# Reading a nanobody interface on a bacterial polyketide cyclase family protein

The nanobody studied here covers a mixed surface of helix, strand and loop on a bacterial polyketide cyclase/dehydrase/lipid transport protein. The helical part presents a tryptophan among charged residues, the strands supply hydrophobic side chains, and the loops are rich in small residues.

Target sequence: MATHEARTLQISIQRSWRDVYDYASIPENLPEWASGLTSALQRSGDEWLADSPAGKLRLRFAPPNKLGVLDHWVITETGEKVYIPLRVVANGENSEVTFTLFRLPGMDDEKFTADAAWVMRDLQKLKDVLEVQLIE

Starting nanobody: EVQLVESGGGLVQPGGSLTLSCAASGFTFSYQPMAWYRQAPGKKRELVAGILFFGYESYMDSVKGRFTISRDNAKNSVYLQMNSLRAEDTAVYYCAAIPDHRTKKLYWGQGTLVTVSS

Folding the sequences together gives this model.
């Protein structure tokens, strides 16, 4: 009913937003930069399957688009749905990637800060992967 | 070196309660998914409960409402509160984690035995 506290997390990537989108929108690339998965993704109809310490996960991704929408959903074995609001936009010739983090019910400041740190580590990995090719 | 050490198992009567603990050393897991698994004699290891991304919790159907997973980041520990125990909960309980987001390798502790018997 009420809105949750939200925090926008972001990182600049020195690649065009299309380069970022083209890489990050491919579900098979997710395990290369996002943590918490123990396997490659396997396609299953409209979803993707992955393993984690907490069991099998189902993932759904936003359809291909030209708007920089990288949203995806993680569905647990017990049916909990985790929304990942991930976007990329142009920042000059490069890119800004944003993630909106919501405070879940019962989450104190320490847990909310820890989740933000987790997201930023994954965003930094995405940046590292994409920018490594610029050096060569 | 990475270690996960479970403790708190023991013998308990049906309807009783136990709290299991898992202490991690050699890595910090405050941001990582963690889970409890169990293995009864002659059966496959099965997922019991997990703490997922963004604090979501998951439970197998047979333990929902009876078991609660929790985390204490200051102690680098995860817990499983087990209430209303049944004979079918008898098993060796293991905690599991991925110590480093780069490796994707699942690590296990040595386990702690829970016996639910009259």
């Amino acid at each position: 009913m009420a809105t949750h506290e939200a925090r926008t997390l972001q990182i600049s990537i020195q690649r065009s937003w299309r380069d970022v989108y083209d890489y990050a929108s491919i579900p098979e690339n997710l395990p290369e930069w996002a943590s918490g998965l123990t396997s490659a993704l396997q396609r299953s109809g409209d979803e993707w399957l992955a393993d984690s310490p907490a069991g099998k996960l189902r993932l759904r991704f936003a359809p291909p688009n030209k708007l920089g929408v990288l949203d995806h959903w993680v569905i647990t074995e017990t049916g909990e749905k985790v929304y990942i609001p991930l976007r990329v936009v142009a920042n000059g010739e490069n890119s800004e990637v944003t993630f909106t983090l919501f405070r879940l019910p019962g989450m104190d400041d320490e847990k909310f800060t820890a989740d933000a740190a987790w997201v930023m580590r994954d965003l930094q990995k995405l940046k590292d992967v994409l920018e490594v090719q610029l050096i060569e | 070196e990475v270690q996960l050490v479970e403790s708190g198992g023991g013998l308990v009567q049906p309807g009783g309660s136990l709290t299991l603990s898992c202490a991690a050393s050699g890595f910090t897991f405050s941001y990582q998914p963690m889970a409890w698994y169990r293995q009864a004699p002659g059966k496959k290891r099965e997922l019991v409960a997990g703490i997922l991304f963004f604090g979501y919790e998951s439970y197998m159907d047979s333990v929902k409402g009876r078991f609660t997973i929790s985390r204490d980041n200051a102690k680098n520990s995860v817990y499983l509160q087990m209430n209303s125990l049944r004979a079918e909960d008898t098993a060796v309980y293991y905690c599991a984690a991925i110590p480093d987001h780069r490796t994707k390798k699942l690590y296990w502790g040595q386990g702690t035995l829970v016996t639910v018997s009259s």

Numbering runs sequentially along each chain, without an antibody scheme. All structures, and every verdict on whether binding rises, falls or holds, are computed rather than measured. Each variant is compared with its parent, the best design so far.

## 1. Y31F+A35L

Problem: In the binder's CDR1, Tyr31 rests on target Ala114, Ala117 and Trp118, while Ala35 grazes target Pro53 and Ala54. What does Y31F+A35L do?

Solution: The variant is predicted to bind worse, so the parent stays. No reliable pose emerges, and this pair alone cannot separate the missing hydroxyl from the added bulk.

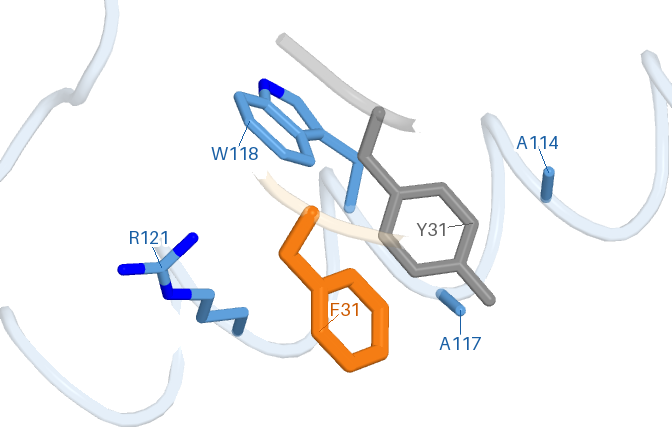
Y31F beside target Ala114, Ala117 and Trp118, with the old side chain gray, the new one orange and target residues blue. Here and below, any dashes link polar atoms that lie close in one sampled model; the description keeps to bonds found in a majority of the models.

## 2. A35L

Problem: What happens with A35L alone, enlarging the binder's methyl group near target Pro53 and Ala54?

Solution: Predicted affinity decreases, and the mutation is dropped. There is no dependable pose to inspect, but leucine probably needs more room than this position offers.

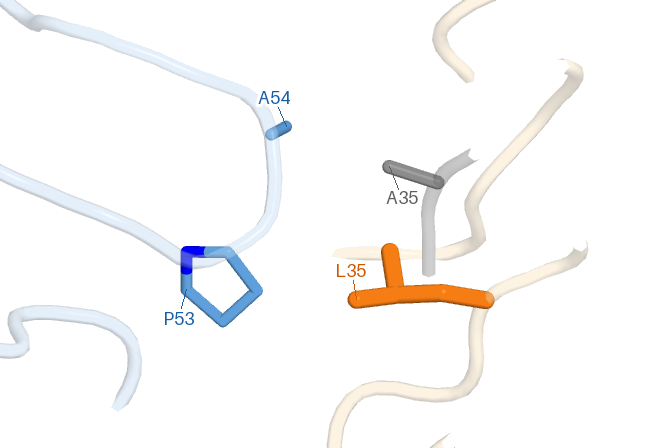
A35L next to target Pro53 and Ala54.

## 3. F53S+Y59H

Problem: In CDR2, Phe53 lies against target Gly36 and Trp118, and Tyr59 brushes target Thr78. How does F53S+Y59H fare?

Solution: It brings a predicted loss and is set aside. The complex cannot be modelled with confidence. Removing a ring from beside the target tryptophan is a plausible cause, though Y59H may contribute.

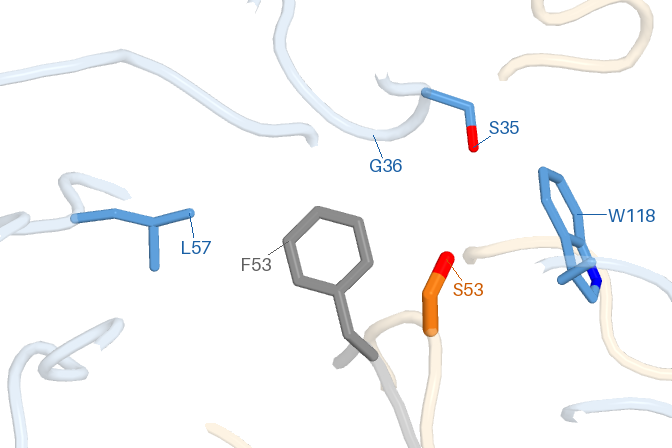
F53S with target Ser35, Gly36, Leu57 and Trp118.

## 4. Y31T+K104R

Problem: Binder Tyr31 covers target Ala114, Ala117 and Trp118. Lys104 in CDR3 touches target Thr38 and hydrogen-bonds to the backbone of target Pro31. What follows from Y31T+K104R?

Solution: The pair is predicted to be neutral, and the parent remains. Thr31 still meets target Ala117 and Trp118, while Arg104 lies along target Pro31, Leu37 and Thr38. Broader packing may offset the lost hydrogen bond.

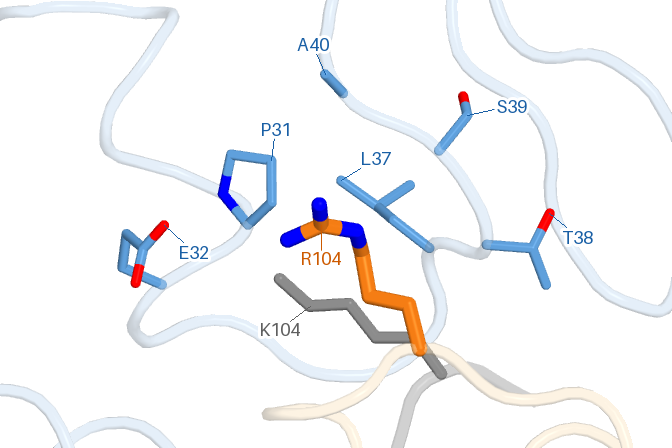
K104R among target Pro31, Leu37 and Thr38.

## 5. Y31D+H101Q

Problem: Binder Tyr31 sits on the target helix around Trp118, and His101 in CDR3 touches target Ser35. How does the interface respond to Y31D+H101Q?

Solution: The modelled interface improves, making this the new parent. Asp31 forms a salt bridge with target Arg121. Gln101 keeps the contact with target Ser35 and hydrogen-bonds to the backbone of target Gly36, while binder Lys104 picks up target Leu37. Either new polar interaction could account for the gain.

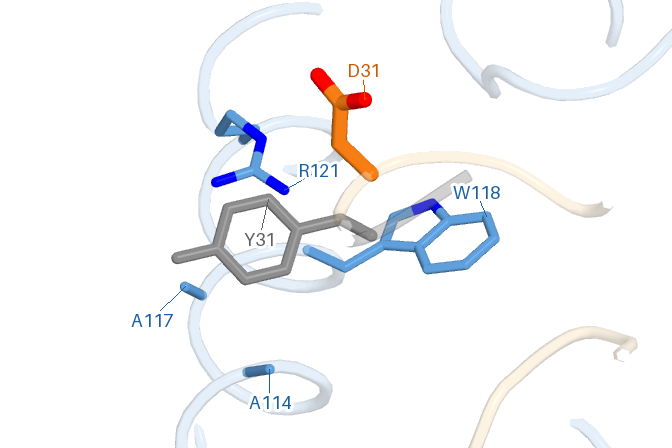
Y31D facing target Ala117, Trp118 and Arg121.

## 6. G55I+Q101Y

Problem: The backbone of Gly55 in CDR2 hydrogen-bonds to target Asp115, and binder Gln101 engages target Ser35 and Gly36. What is the effect of G55I+Q101Y?

Solution: A large predicted loss rules the variant out, and its pose is uncertain. Isoleucine may distort a turn that relies on glycine's flexibility, or tyrosine may fail to fit where glutamine does.

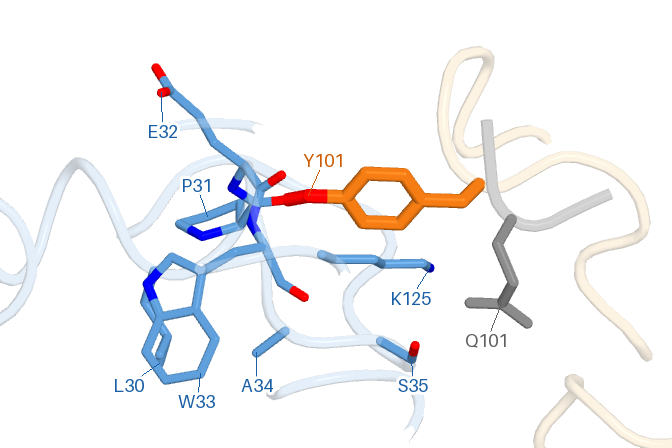
Q101Y near target Pro31, Trp33, Ser35 and Lys125.

## 7. F54L+I98V

Problem: Phe54 in CDR2 nestles among target Ile84, Phe99, Leu101 and Val119. Ile98 in CDR3 meets target Gly36, Thr38 and Pro53. What comes of shrinking both with F54L+I98V?

Solution: Predicted affinity is about unchanged, so the parent is kept. Leu54 retains only target Phe99, and Val98 retains target Thr38 and Pro53. The backbone of binder Ser30 gains a hydrogen bond to target Arg121. Both sites seem to tolerate smaller side chains that stay hydrophobic.

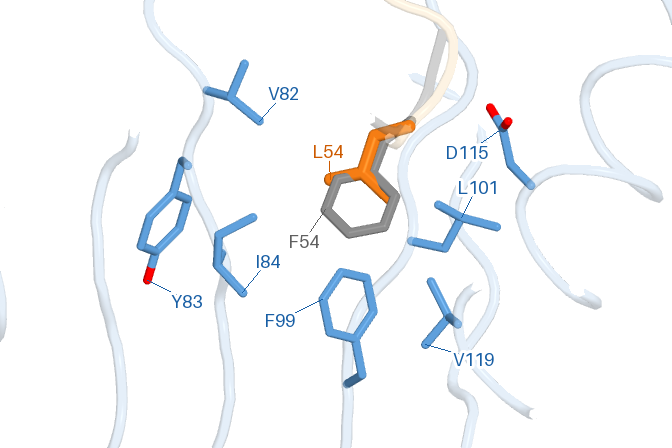
F54L amid target Ile84, Phe99, Leu101 and Val119.

## 8. P33M+F54K

Problem: Pro33 in CDR1 touches target Gly36, Pro53 and Trp118, and binder Phe54 occupies the hydrophobic patch around target Phe99. How does P33M+F54K compare?

Solution: It is predicted to bind far worse and is discarded. No trustworthy pose results. Burying lysine's charge is likely to be costly, and methionine could also crowd its site.

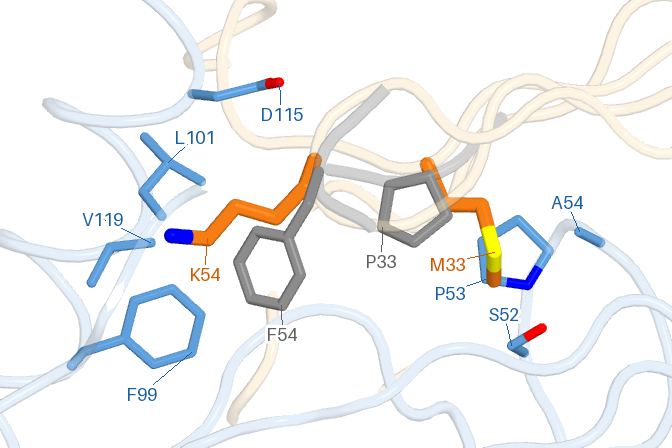
P33M+F54K laid onto the earlier design's pose, with target Pro53, Phe99, Leu101 and Val119.

## 9. D31Y

Problem: Binder Asp31 makes a salt bridge with target Arg121. What happens when D31Y restores the tyrosine?

Solution: The mutation is predicted to be neutral, and the parent keeps Asp31. Tyr31 rests on target Ala117, Trp118 and Arg121, with its backbone hydrogen-bonded to that arginine. Packing apparently substitutes for the salt bridge. This variant differs from the start only by H101Q, which suggests that glutamine supplies much of the gain in variant 5.

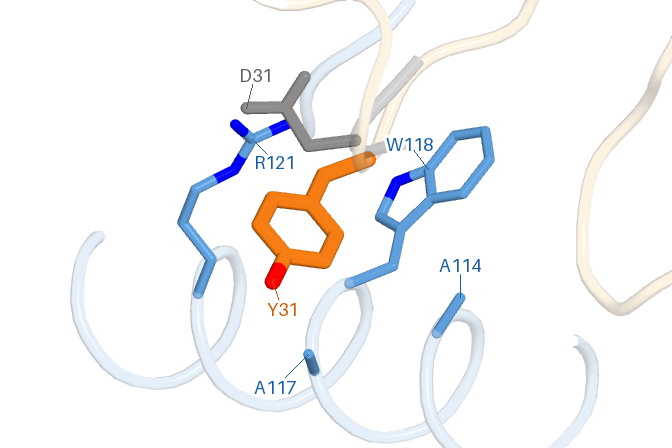
D31Y alongside target Ala117, Trp118 and Arg121.

## 10. S58E+I98N

Problem: Ser58 in CDR2 contacts target Thr78, while binder Ile98 lies on target Gly36, Thr38 and Pro53. Where does S58E+I98N lead?

Solution: Predicted affinity decreases sharply, and the parent stands. Without a credible pose the reasons are tentative: glutamate may be repelled by nearby target Glu80, and asparagine may give up useful nonpolar packing.

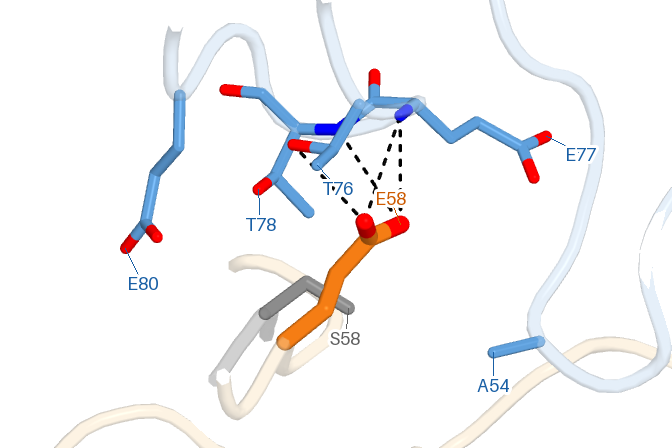
S58E close to target Thr76, Glu77, Thr78 and Glu80.

## 11. P33V

Problem: Binder Pro33 sits between target Gly36, Pro53 and Trp118. What does P33V change?

Solution: Predicted binding holds roughly steady, and the parent is unchanged. Val33 reaches target Gly36 and Pro53 but not Trp118. Binder Ser30 gains a backbone hydrogen bond to target Arg121, while binder Tyr37 loses one to target Gly55, and binder Asp31 and Phe54 shed some packing. These shifts may cancel out.

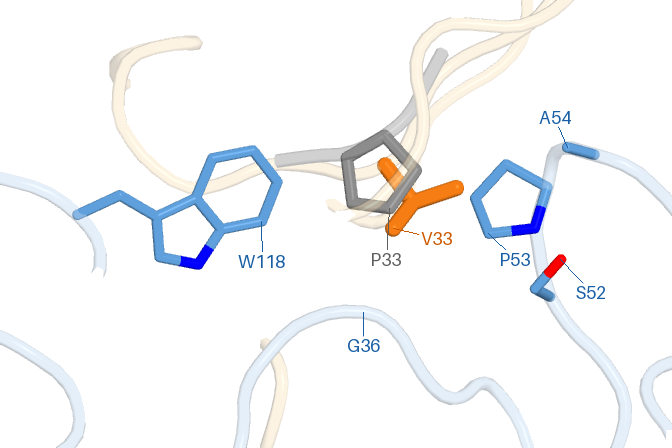
P33V with target Gly36, Pro53 and Trp118.

## 12. L52H+K104Y

Problem: Leu52 in CDR2 leans on target Thr76, and binder Lys104 on target Pro31, Leu37 and Thr38. What is the verdict on L52H+K104Y?

Solution: The modelled interface deteriorates greatly, so neither mutation is kept. His52 touches target Ala54 and Thr76. Tyr104 meets target Thr38, Ser39 and Ala40, hydrogen-bonding to the alanine's backbone. Elsewhere some contacts form and others vanish, including that of binder Pro33 with target Trp118. The contacts do not readily explain a loss this large.

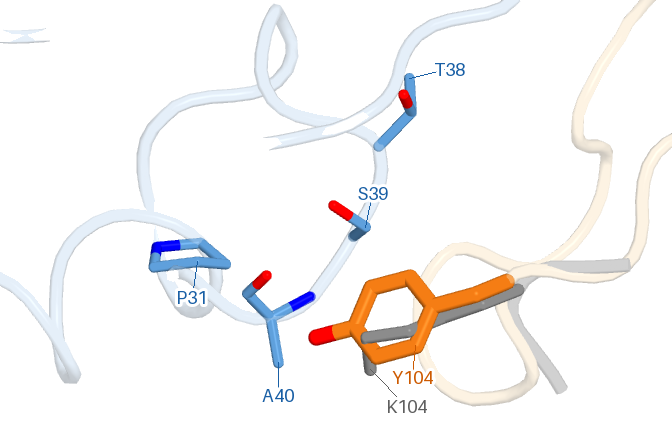
K104Y with the old binder laid onto the new pose, beside target Pro31, Thr38, Ser39 and Ala40.

## 13. F54E+Y59I

Problem: Binder Phe54 contacts target Ile84, Phe99, Leu101 and Val119, whereas binder Tyr59 only skims target Thr78 and Glu80. How does F54E+Y59I perform?

Solution: The pair is predicted to be deleterious and is left behind. Glu54 keeps only target Ile84 and Phe99, and Ile59 remains peripheral, although binder Ser58 gains a hydrogen bond to target Thr78. A charge in the hydrophobic patch is the likelier culprit, consistent with variant 8, but neither variant isolates it.

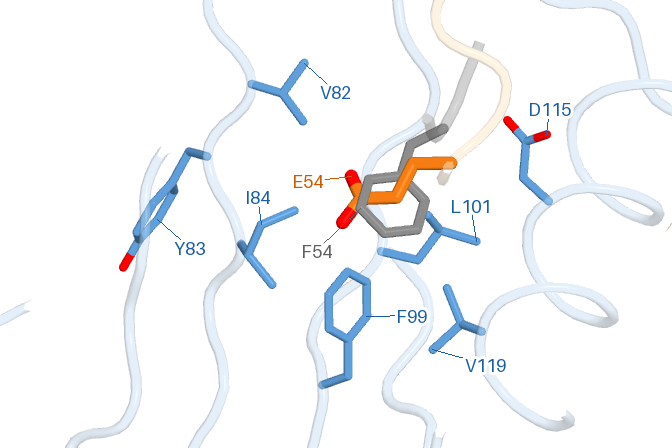
F54E among target Ile84, Phe99, Asp115 and Val119.

## 14. D31T+I98N

Problem: Binder Asp31 pairs with target Arg121, and binder Ile98 covers target Gly36, Thr38 and Pro53. What results from D31T+I98N?

Solution: The result is a predicted loss, leaving the parent in place. Thr31 touches target Trp118 and hydrogen-bonds to target Arg121, but Asn98 holds only target Thr38. Binder Asp72 also comes near the like-charged target Glu110. Because threonine is tolerated in variant 4, suspicion falls mainly on I98N.

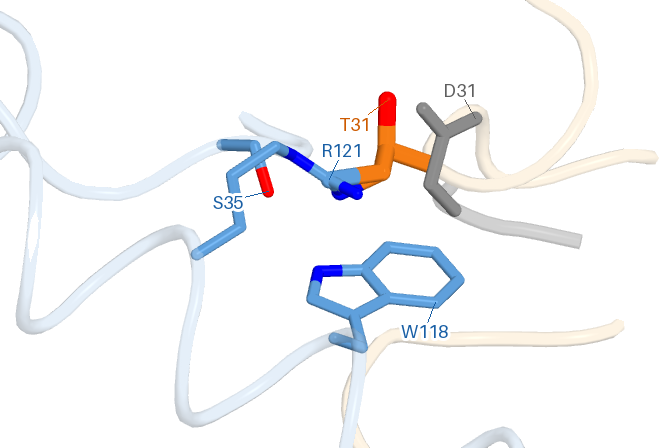
D31T near target Ser35, Trp118 and Arg121.

## 15. D31Y+P33V

Problem: Binder Asp31 bridges to target Arg121, and binder Pro33 meets target Gly36, Pro53 and Trp118. What happens when the mutations of variants 9 and 11 combine as D31Y+P33V?

Solution: The combination is predicted to bind better and becomes the parent. Tyr31 spans target Ala117, Trp118 and Arg121, and Val33 reaches target Trp118 as well as Gly36 and Pro53. Binder Glu57 gains a salt bridge with target Lys111, while binder Phe53 and Phe54 lose some packing. Since each mutation is neutral alone, they appear to cooperate, perhaps by reseating CDR1 around the tryptophan.

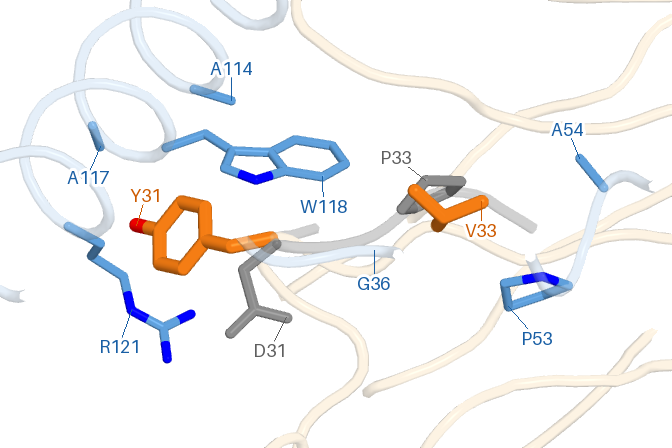
D31Y+P33V with target Gly36, Pro53, Ala117, Trp118 and Arg121.

## 16. F54Y

Problem: Binder Phe54 now lies against target Ile84, Phe99 and Val119. What does adding a hydroxyl through F54Y do?

Solution: Predicted affinity increases, and the mutation is kept. Tyr54 preserves those contacts, adds target Trp118 and hydrogen-bonds to target Asp122. Binder Tyr59 gains a backbone hydrogen bond to target Glu80, while the salt bridge from binder Glu57 disappears. Tyrosine probably suits the site because its ring covers the hydrophobic patch while its hydroxyl finds a polar partner.

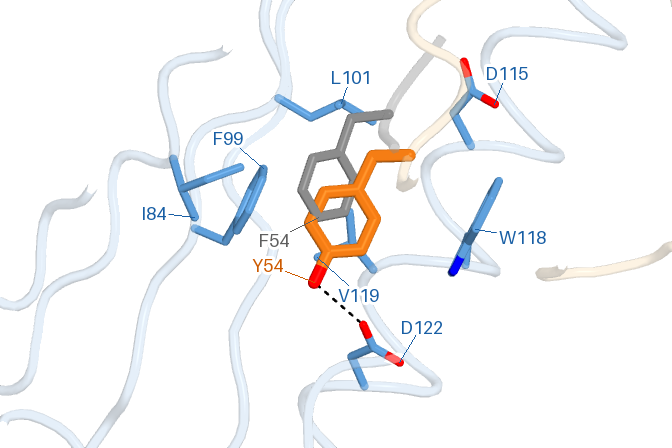
F54Y surrounded by target Ile84, Phe99, Trp118, Val119 and Asp122.

## What this target wants from a binder

The best design overall is variant 16, which carries P33V+F54Y+H101Q relative to the start. It is predicted to bind far better than the starting nanobody, with moderate confidence in the modelled interface.

Final sequence: EVQLVESGGGLVQPGGSLTLSCAASGFTFSYQVMAWYRQAPGKKRELVAGILFYGYESYMDSVKGRFTISRDNAKNSVYLQMNSLRAEDTAVYYCAAIPDQRTKKLYWGQGTLVTVSS

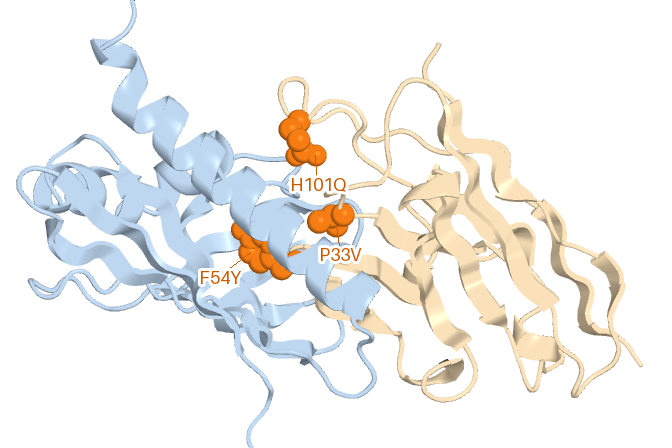
The final complex, with the target pale blue, the binder pale orange and side chains that differ from the start as orange spheres.

In CDR2, the predictions favor tyrosine at position 54, linking the hydrophobic patch around target Phe99 to target Asp122. The binder's neighbouring rings, Phe53 and Tyr56, extend the packing across target Val82.

In CDR1, they favor Tyr31 together with Val33 around target Trp118, although position 31 also accepts aspartate and apparently threonine. Position 35 does better with alanine than with bulky leucine.

In CDR3, they favor glutamine at 101, bonded to the backbone of target Gly36, and a branched hydrophobic residue at 98 against target Thr38 and Pro53. Framework Tyr37 and Leu47 also hold the target loop at Pro53 and Ala54.

The predictions argue against a charge at binder position 54 and asparagine at 98. More tentatively, they disfavor F53S, S58E and the pairs G55I+Q101Y and L52H+K104Y. All these warnings come from double mutants, so the blame for any single mutation remains an inference.